# Designing an antibody Fv against a DUF2007 domain-containing protein

Target, a DUF2007 domain-containing protein from Domibacillus: MSFESIKMLLEFMQHHRSTEIIYTFKNNNHPVAIVSLKNIGIIQIIFSQLPHEISYYHDADEAASVIDKLIN

Starting Fv (chains H: and L:, each numbered sequentially; unprefixed residues are the target's): VH: EVQLVESGGNLVQPGGSLRLSCEVSGFTIDHHPLSWVRQAPGQGLEWLSIIVGEDLIFYAESVKDRFTISRPDSKNTLYLQMNSLRAEDTGTYFCARLGGPSALSMDVWGQGTTVTVSS VL: DIQMTQSPSSLSASVGDRVTITCQASQDIDDGLNWYQQKPGKAPKLLIYGASSLYTGVSSKFSGSGSGTHFTLTISSLQPEDIATYYCQQYFSAPFSFGGGTKVEIK

Computed backbone of the complex, before any changes:
């Protein structure tokens, strides 16, 4: 999954916030991050590796860069 | 040039199955959401489904559990598997790309493929 | 699900007339609305996105306005090439429903 595809998916989620999308990114069929939106379009990333850290991003570019490093 | 070309429309009996294909060219398929829209003869447009990436998928209630949208990574093709077909599924089926700012609008459409469900 | 109600369902106007088509959403959709044109026997074409933004290559005779629940598409001077059915579509929340369409003809 390319950086551009990750960014496109995050931007889609940001523009459809009322749908309350929860998406799981995977590496080799193993979950690595769970992504969801907070009410004002803030991207929440929950990392699947213990201790399940949580990070918040306003910018889809920045969030996509973090996810890209996890899956590529 | 960006193009989408639908195929696989046919005459089929009620209860039958059909798979539609949408071949894409001129863009990277996994960089855009893709959608199916249908139009019954003489009627308006009905949104059916969207796929974002490979596995973020939404359906209209009228086709949920009967239709399956898919986009295999190894191909430049969008599919619509249609099972348990009914007379009301008769119409022209369009595939469309979501593009423009924030990928919100169906900016490129195929020409359509016609499905007829009749005894 | 969000219902989109277009009016009128059809209209007939003279060449050069200003034409206004309306679309109403069953709930607040902010500016999450597209307008499409479909000529007979053809696929739809995008005209307006985000309620009021003109899509690239589309004539400036088309304009869109509105937010929330009430939206309009205006054709500033109707010409024979504008004979088509016009559809609104909401993109606020899945399912991304279309309005019923407005068929535009010339007297």
């Amino acid at each position: 999954m390319s950086f551009e595809s990750i960014k496109m998916l995050l931007e889609f989620m940001q523009h459809h916030r009322s749908t309350e999308i929860i998406y799981t990114f995977k590496n080799n069929n193993h979950p690595v991050a769970i992504v969801s939106l907070k009410n004002i379009g803030i991207i929440q990333i929950i990392f699947s590796q213990l201790p399940h850290e949580i990070s918040y991003y306003h910018d889809a570019d920045e969030a996509a860069s973090v996810i890209d490093k996890l899956i590529n | 040039e960006v193009q989408l070309v639908e195929s696989g429309g046919n005459l089929v009996q009620p209860g039958g199955s059909l798979r539609l294909s949408c071949e894409v060219s001129g863009f990277t398929i996994d960089h855009h959401p893709l959608s199916w829209v249908r139009q019954a003869p003489g009627q308006g447009l009905e949104w059916l489904s969207i796929i974002v990436g490979e596995d973020l998928i939404f359906y209209a209630e009228s086709v949920k559990d009967r239709f399956t949208i898919s986009r295999p990574d190894s191909k430049n093709t969008l599919y619509l598997q249609m099972n348990s077909l009914r007379a009301e599924d008769t119409g022209t089926y369009f595939c469309a790309r979501l593009g423009g700012p924030s990928a919100l609008s169906m900016d490129v459409w195929g020409q359509g493929t016609t499905v007829t469900v009749s005894s | 699900d969000i219902q989109m109600t277009q009016s009128p369902s059809s209209l007939s106007a003279s060449v050069g007339d200003r034409v206004t088509i309306t679309c109403q959403a069953s709930q607040d959709i902010d500016d999450g609305l597209n307008w499409y044109q479909q000529k007979p026997g053809k696929a739809p074409k995008l005209l307006i996105y985000g309620a009021s933004s003109l899509y690239t290559g589309v004539s400036s005779k088309f304009s869109g306005s509105g937010s929330g629940t009430h939206f309009t598409l205006t054709i500033s001077s109707l010409q024979p090439e504008d004979i088509a059915t016009y559809y609104c579509q909401q993109y606020f929340s899945a399912p991304f429903s279309f309005g019923g369409g407005t068929k535009v003809e010339i007297k």

However believable, all structures and binding effects here are computed predictions, not measurements.

## Step 1: L:Y91T

The L:Y91T mutant should bind the target more avidly than the starting sequence, and becomes the parent sequence. In CDR-L3, L:Tyr91 makes a backbone hydrogen bond to His16, whereas threonine only grazes His15. The gains lie nearby: L:Asp30 forms a salt bridge with Arg17, and L:Phe92 moves its backbone hydrogen bond from Ser18 to Arg17. The smaller side chain may let the light chain settle against this target loop.

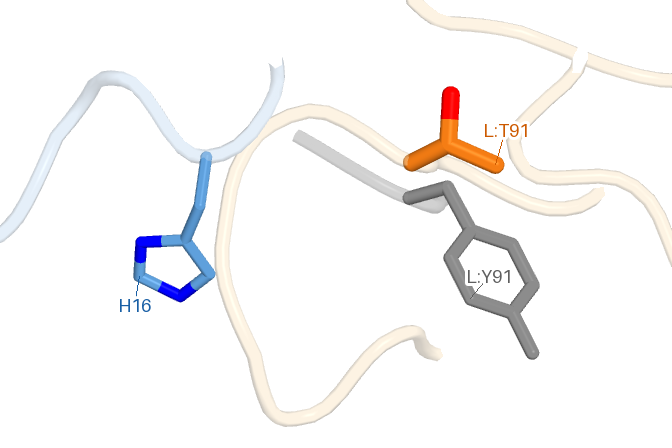
L:Y91T near His16, with the old side chain gray, the new one orange and target residues blue. The close-ups each come from a single predicted structure, whose polar contacts are dashed; the discussion ignores those that don't recur across predictions.

## Step 2: H:F58Y

Looking at H:F58Y, the predicted binding verdict is unfavorable, so the parent sequence stays. H:Phe58 in CDR-H2 lies against Phe12 and Ile21; tyrosine keeps only Phe12. Its hydroxyl probably suits this hydrophobic patch poorly.

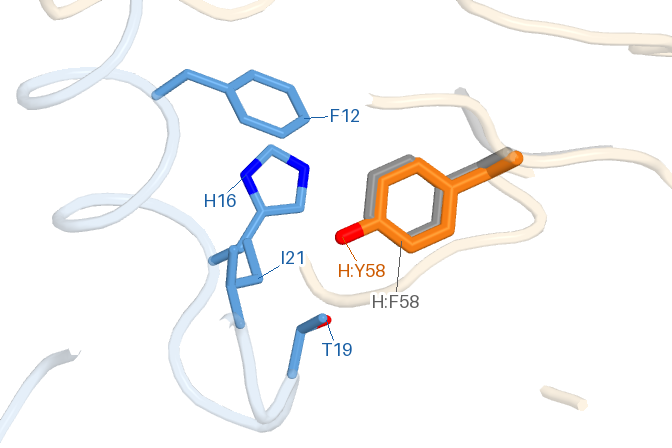
H:F58Y with Phe12, His16, Thr19 and Ile21.

## Step 3: H:D30I, H:P101K, L:F92Y

Upon these changes, the complex is predicted to form less readily, and they are dropped. Isoleucine in CDR-H1 loses the hydrogen bonds from H:Asp30 to Ser5. H:Lys101 in CDR-H3 merely brushes Glu11, where proline had no lasting contact, and L:Tyr92 preserves the contacts with Arg17 and Ser18. The lost bonds are a plausible cost, though no change is isolated.

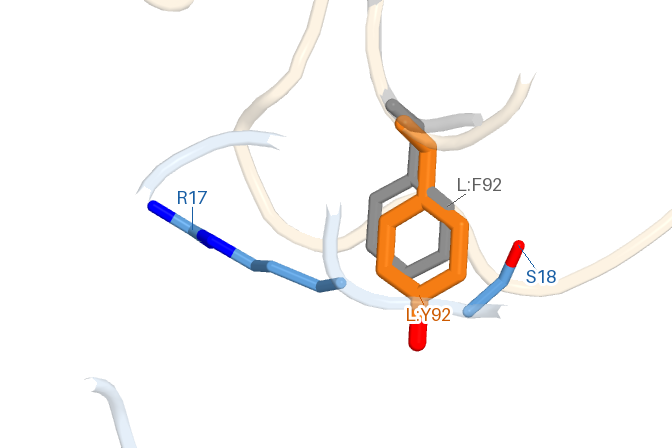
L:F92Y beside Arg17 and Ser18.

## Step 4: H:D55L

Benchmarked against the parent sequence, H:D55L ranks far lower for predicted binding and is discarded. H:Asp55 in CDR-H2 rests against Tyr23 and hydrogen-bonds to it. Leucine, similar in size but nonpolar, holds no target contact, and neighboring H:Leu56 loses Tyr23 too. The aspartate appears to anchor this loop.

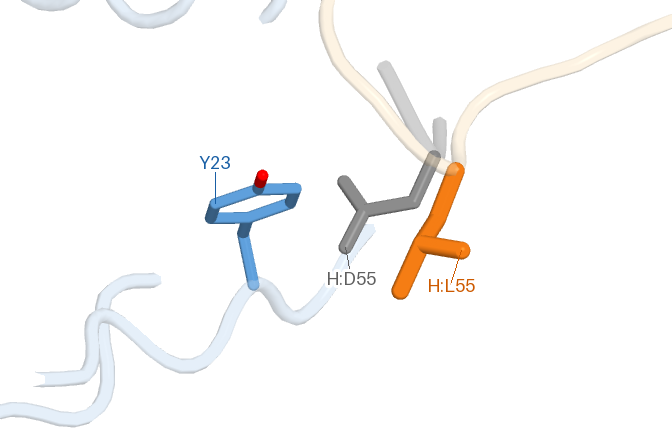
H:D55L near Tyr23.

## Step 5: H:V52L, H:L56Y, L:F92W

This variant is built from the parent sequence, is predicted to be much the weaker binder, and is set aside. Originally H:Val52 touches Met8, Leu9 and Phe12, while H:Leu56 touches Phe12, Ile21 and Tyr23. The enlarged Fv adopts a different pose: H:Leu52 meets target Ile42, Tyr56 and Tyr57, H:Tyr56 meets Ile42 and His58, and L:Trp92 leaves Arg17 and Ser18 to skim Ile40. The original site may lack room for the combined bulk.

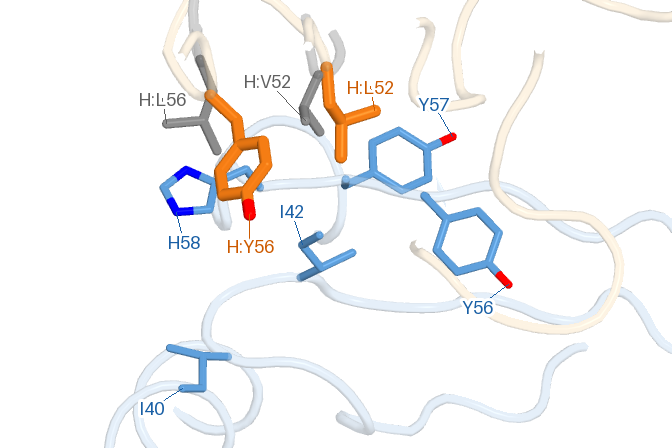
H:V52L and H:L56Y near target Ile42, Tyr56, Tyr57 and His58, with the old binder laid onto the new pose.

## Step 6: H:P33I, L:D31E, L:F96E

This mutant should bind less avidly than the parent sequence, which is kept. H:Pro33 in CDR-H1 contacts Met8; isoleucine also reaches Phe12, but H:Val52 loses Met8. L:Glu31 gives up aspartate's faint touch on Arg17. L:Glu96 hydrogen-bonds to His16 but lacks phenylalanine's contact with Phe12. A charge beside this hydrophobic surface may be costly, although the changes cannot be separated.

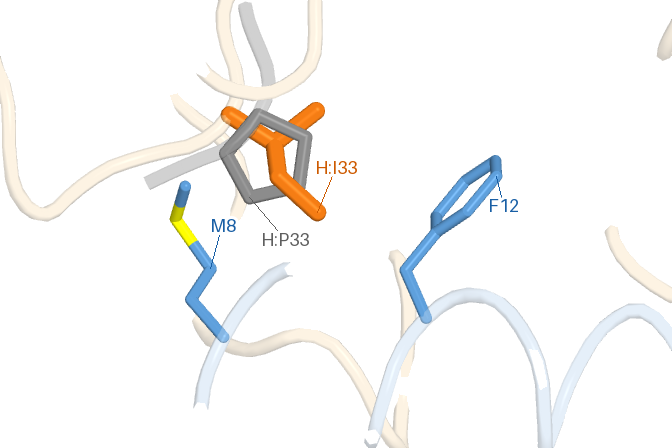
H:P33I with Met8 and Phe12.

## Step 7: H:P33K

For H:P33K, the predicted binding verdict is strongly unfavorable, and proline stays. Lysine keeps Met8 and adds Phe12, while H:Val52 loses Leu9 and H:Asp30 loses a hydrogen bond to Ser5. A long, charged side chain probably fits badly against this nonpolar helix face.

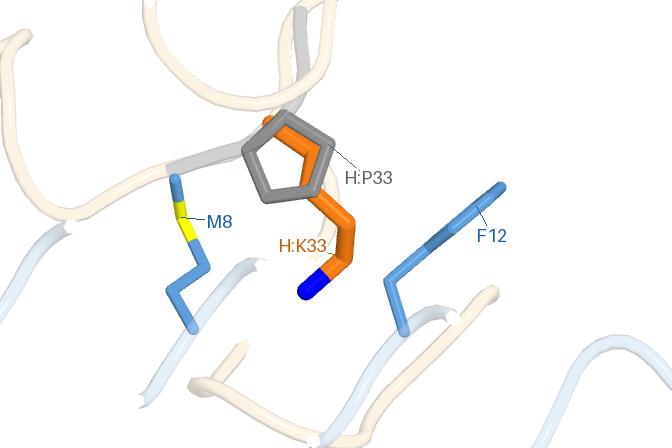
H:P33K with Met8 and Phe12.

## Step 8: L:F96G

Upon L:F96G, the complex is expected to form less readily, so the parent sequence stands. The CDR-L3 ring contacts Phe12 and His16, and glycine reaches neither. Removing it likely leaves a gap that new contacts elsewhere do not offset.

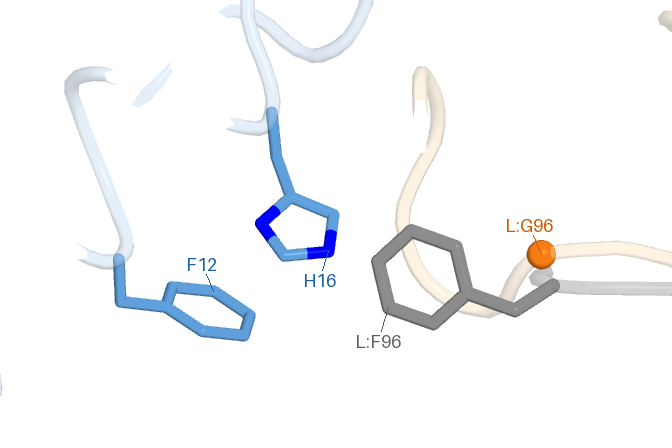
L:F96G near Phe12 and His16.

## Step 9: H:P33R

Against the parent sequence, H:P33R ranks far lower for predicted binding and is rejected. Arginine touches Met8 and Phe12 and hydrogen-bonds to the Met8 backbone, but H:Val52 loses Met8. Like isoleucine and lysine, it reaches further than proline while disturbing its neighbors, suggesting that a compact residue fits best.

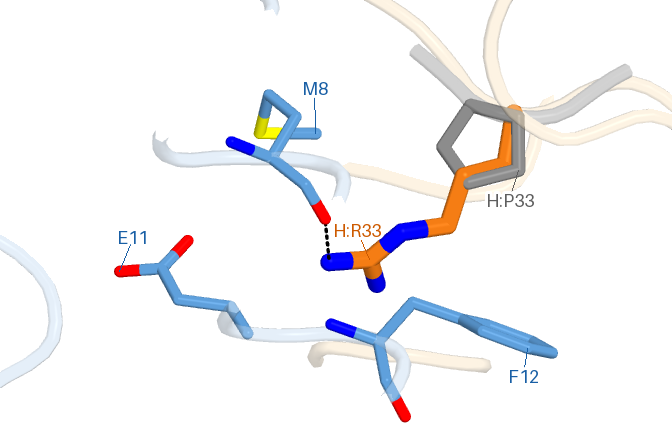
H:P33R with Met8, Glu11 and Phe12.

## Step 10: H:F58A, L:A94G, L:F96Y

Made from the parent sequence, this variant is modelled as a much weaker binder and is not kept. H:Ala58 loses Phe12 and Ile21, and L:Gly94 loses alanine's backbone hydrogen bond to His16. L:Tyr96 hydrogen-bonds to His16 but leaves Phe12. Uncovering Phe12 from both chains is a likely contributor.

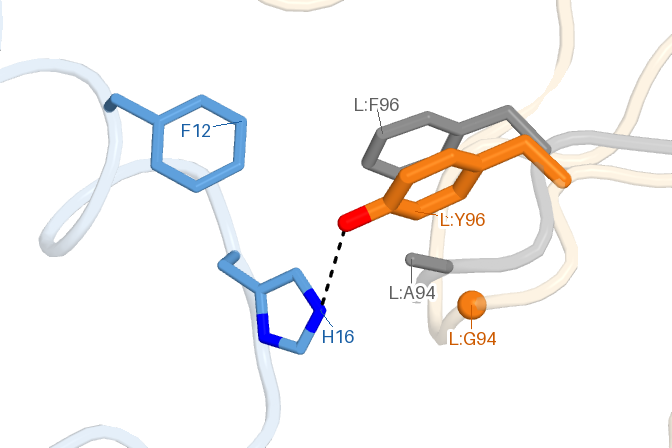
L:F96Y and L:A94G near Phe12 and His16.

## Step 11: H:H32Y, H:G53L, L:F92Y

This mutant should bind more avidly than the parent sequence, and replaces it. H:Gly53 in CDR-H2 only grazes Met8, whereas leucine nestles against Met1, Leu9 and Tyr23. H:Tyr32 stays as marginal to Met8 as histidine, and L:Tyr92 keeps Ser18 but loses Arg17 in this model. The added hydrophobic contact is the likeliest benefit, though untested alone. It comes despite H:Asp30 losing a hydrogen bond to Ser5, so that bond seems dispensable.

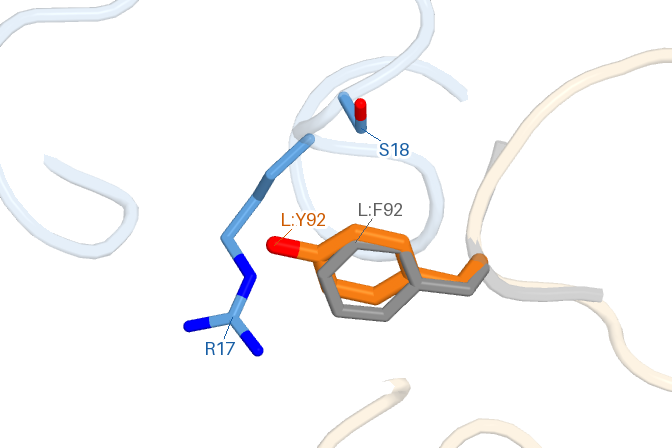
L:F92Y beside Arg17 and Ser18.

## Step 12: H:H31D, H:S102G, L:T91Y

Looking at this combination, the predicted binding verdict is strongly unfavorable, and the parent sequence stays. H:Asp31 keeps histidine's contacts with Ser2 and Glu4 and adds a hydrogen bond to Ser5. H:Gly102 skims His15 as serine does, and both residues at L:91 make a backbone hydrogen bond to His16. These contacts do not explain the drop. Repulsion between H:Asp31 and Glu4 is possible, as is a cost from reversing step 1.

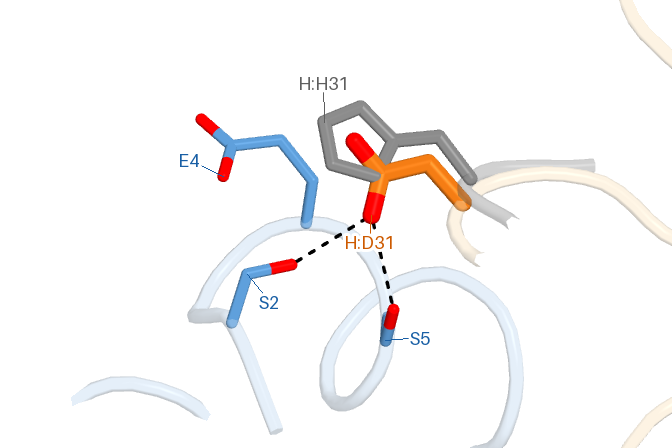
H:H31D with Ser2, Glu4 and Ser5.

## Step 13: H:S102G, H:A103G, L:P95Y

Upon these changes, the complex is predicted to form more readily, making this the parent sequence. H:Ser102 and H:Ala103 only brush His15, but both glycines make backbone hydrogen bonds to His16. L:Tyr95 rests on Thr19, where proline has no stable contact. L:Ala94 gains Phe12 and Thr19 as H:Leu104 and L:Phe96 lose Phe12. Paired glycines may let CDR-H3 bend toward His16, since H:Gly102 makes no such bond in step 12, but L:Tyr95 could share the credit.

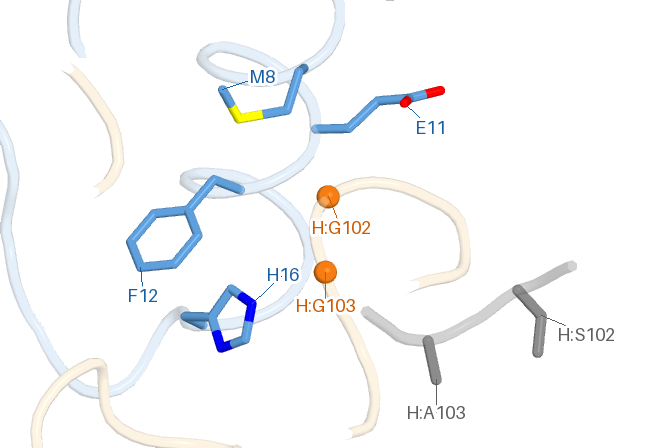
H:S102G and H:A103G near Met8, Glu11, Phe12 and His16, with the old binder laid onto the new pose.

## Step 14: H:D55I

Benchmarked against the parent sequence, H:D55I ranks far lower for predicted binding and is dropped. Isoleucine touches Leu9 and Tyr23 but cannot replace the hydrogen bond to Tyr23, and H:Leu53 shifts from those residues to Ser5 and Met8. Together with step 4, this suggests that hydrophobic contact is no substitute for the polar anchor.

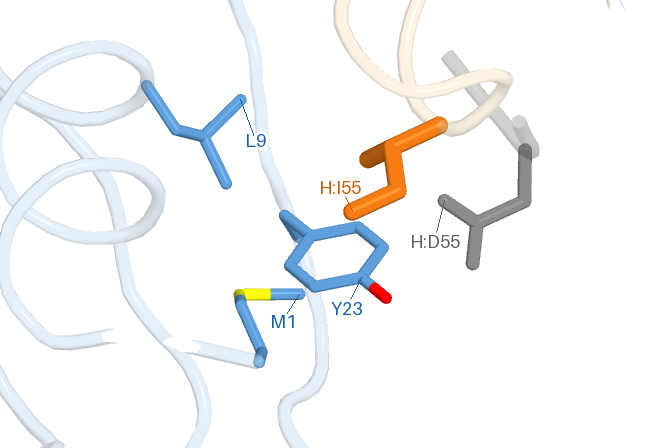
H:D55I with Met1, Leu9 and Tyr23.

## Step 15: L:T91Y, L:Y92F, L:Y95V

Derived from the parent sequence, this variant is predicted to be the weaker binder and goes no further. L:Tyr91 keeps the His16 backbone bond and adds packing there. L:Phe92 matches tyrosine's contacts, which in this parent include backbone bonds to Arg17 and Ser18. L:Val95 scarcely reaches Thr19, and H:Gly102 loses its bond to His16. Either loss may matter, as may the renewed bulk at L:91.

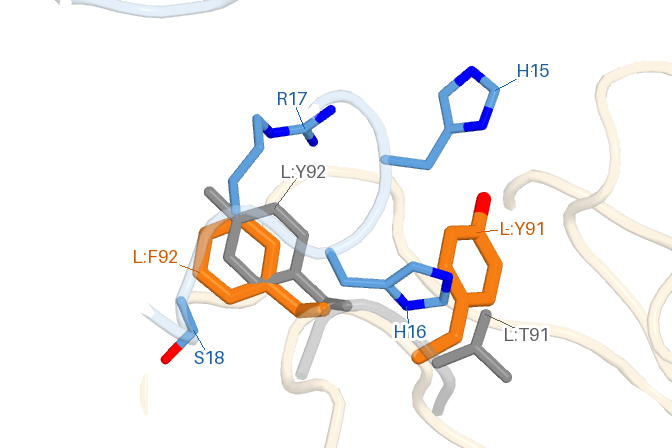
L:Y92F and L:T91Y with His15, His16, Arg17 and Ser18.

## Step 16: H:L53I, H:F58W, L:Y95F

This mutant should bind far less avidly than the parent sequence, which remains. H:Ile53 retains leucine's partners. H:Trp58 keeps Phe12 and Ile21, but both it and L:Phe95 lose the parent's contacts with Thr19. H:Gly102, H:Gly103 and L:Thr91 all lose their backbone bonds to His16. Conservative changes can apparently disrupt a shared network, though the responsible one is unknown.

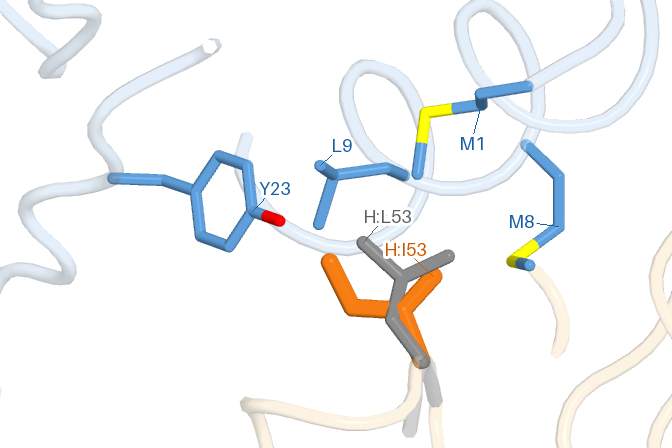
H:L53I with Met1, Met8, Leu9 and Tyr23.

## Step 17: H:D55E, L:S93T, L:F96I

For this combination, the predicted binding verdict is strongly unfavorable, and it is not adopted. H:Glu55 keeps the charge but loses the Tyr23 hydrogen bond, suggesting that length matters too. L:Thr93 trades serine's bond to Thr19 for a backbone bond to His16. L:Ile96 loses contact with His16, and both CDR-H3 glycines lose their bonds to it. Any of these losses could contribute.

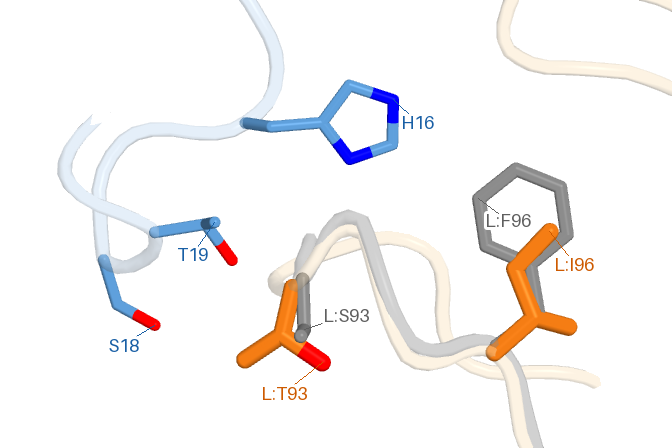
L:S93T and L:F96I near His16, Ser18 and Thr19.

## The final design and what the target wants

The best design is that of step 13, carrying L:Y91T, H:H32Y, H:G53L, L:F92Y, H:S102G, H:A103G and L:P95Y. It is predicted to bind far better than the start, with a confidently modelled interface.

Final sequence: VH: EVQLVESGGNLVQPGGSLRLSCEVSGFTIDHYPLSWVRQAPGQGLEWLSIIVLEDLIFYAESVKDRFTISRPDSKNTLYLQMNSLRAEDTGTYFCARLGGPGGLSMDVWGQGTTVTVSS VL: DIQMTQSPSSLSASVGDRVTITCQASQDIDDGLNWYQQKPGKAPKLLIYGASSLYTGVSSKFSGSGSGTHFTLTISSLQPEDIATYYCQQTYSAYFSFGGGTKVEIK

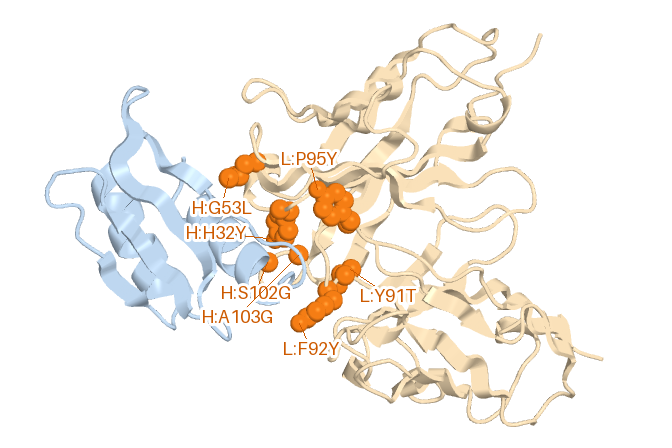
The final complex, with the target pale blue, the binder pale orange and side chains that differ from the start as orange spheres.

The predictions favor closely fitted nonpolar side chains over Met8, Leu9, Phe12 and Ile21: proline at H:33, isoleucine at H:50, valine at H:52, leucine at H:53 and H:56, and phenylalanine at H:58. At the edge of this patch, they favor aspartate at H:55, hydrogen-bonded to Tyr23.

Along the loop from His16 to Thr19, they favor backbone hydrogen bonds, with glycines at H:102 and H:103 and threonine rather than tyrosine at L:91. L:Phe96 rests against His16, L:Asp30 pairs with Arg17, L:Tyr92 lies along Arg17 and Ser18, and L:Ser93, L:Ala94 and L:Tyr95 meet Thr19. Apart from L:Thr91, the adopted changes are supported only as groups.

The predictions argue against long positive side chains at H:33, hydrophobic replacements at H:55, a hydroxyl at H:58, removing the ring at L:96, and enlarging H:52, H:56 and L:92 together.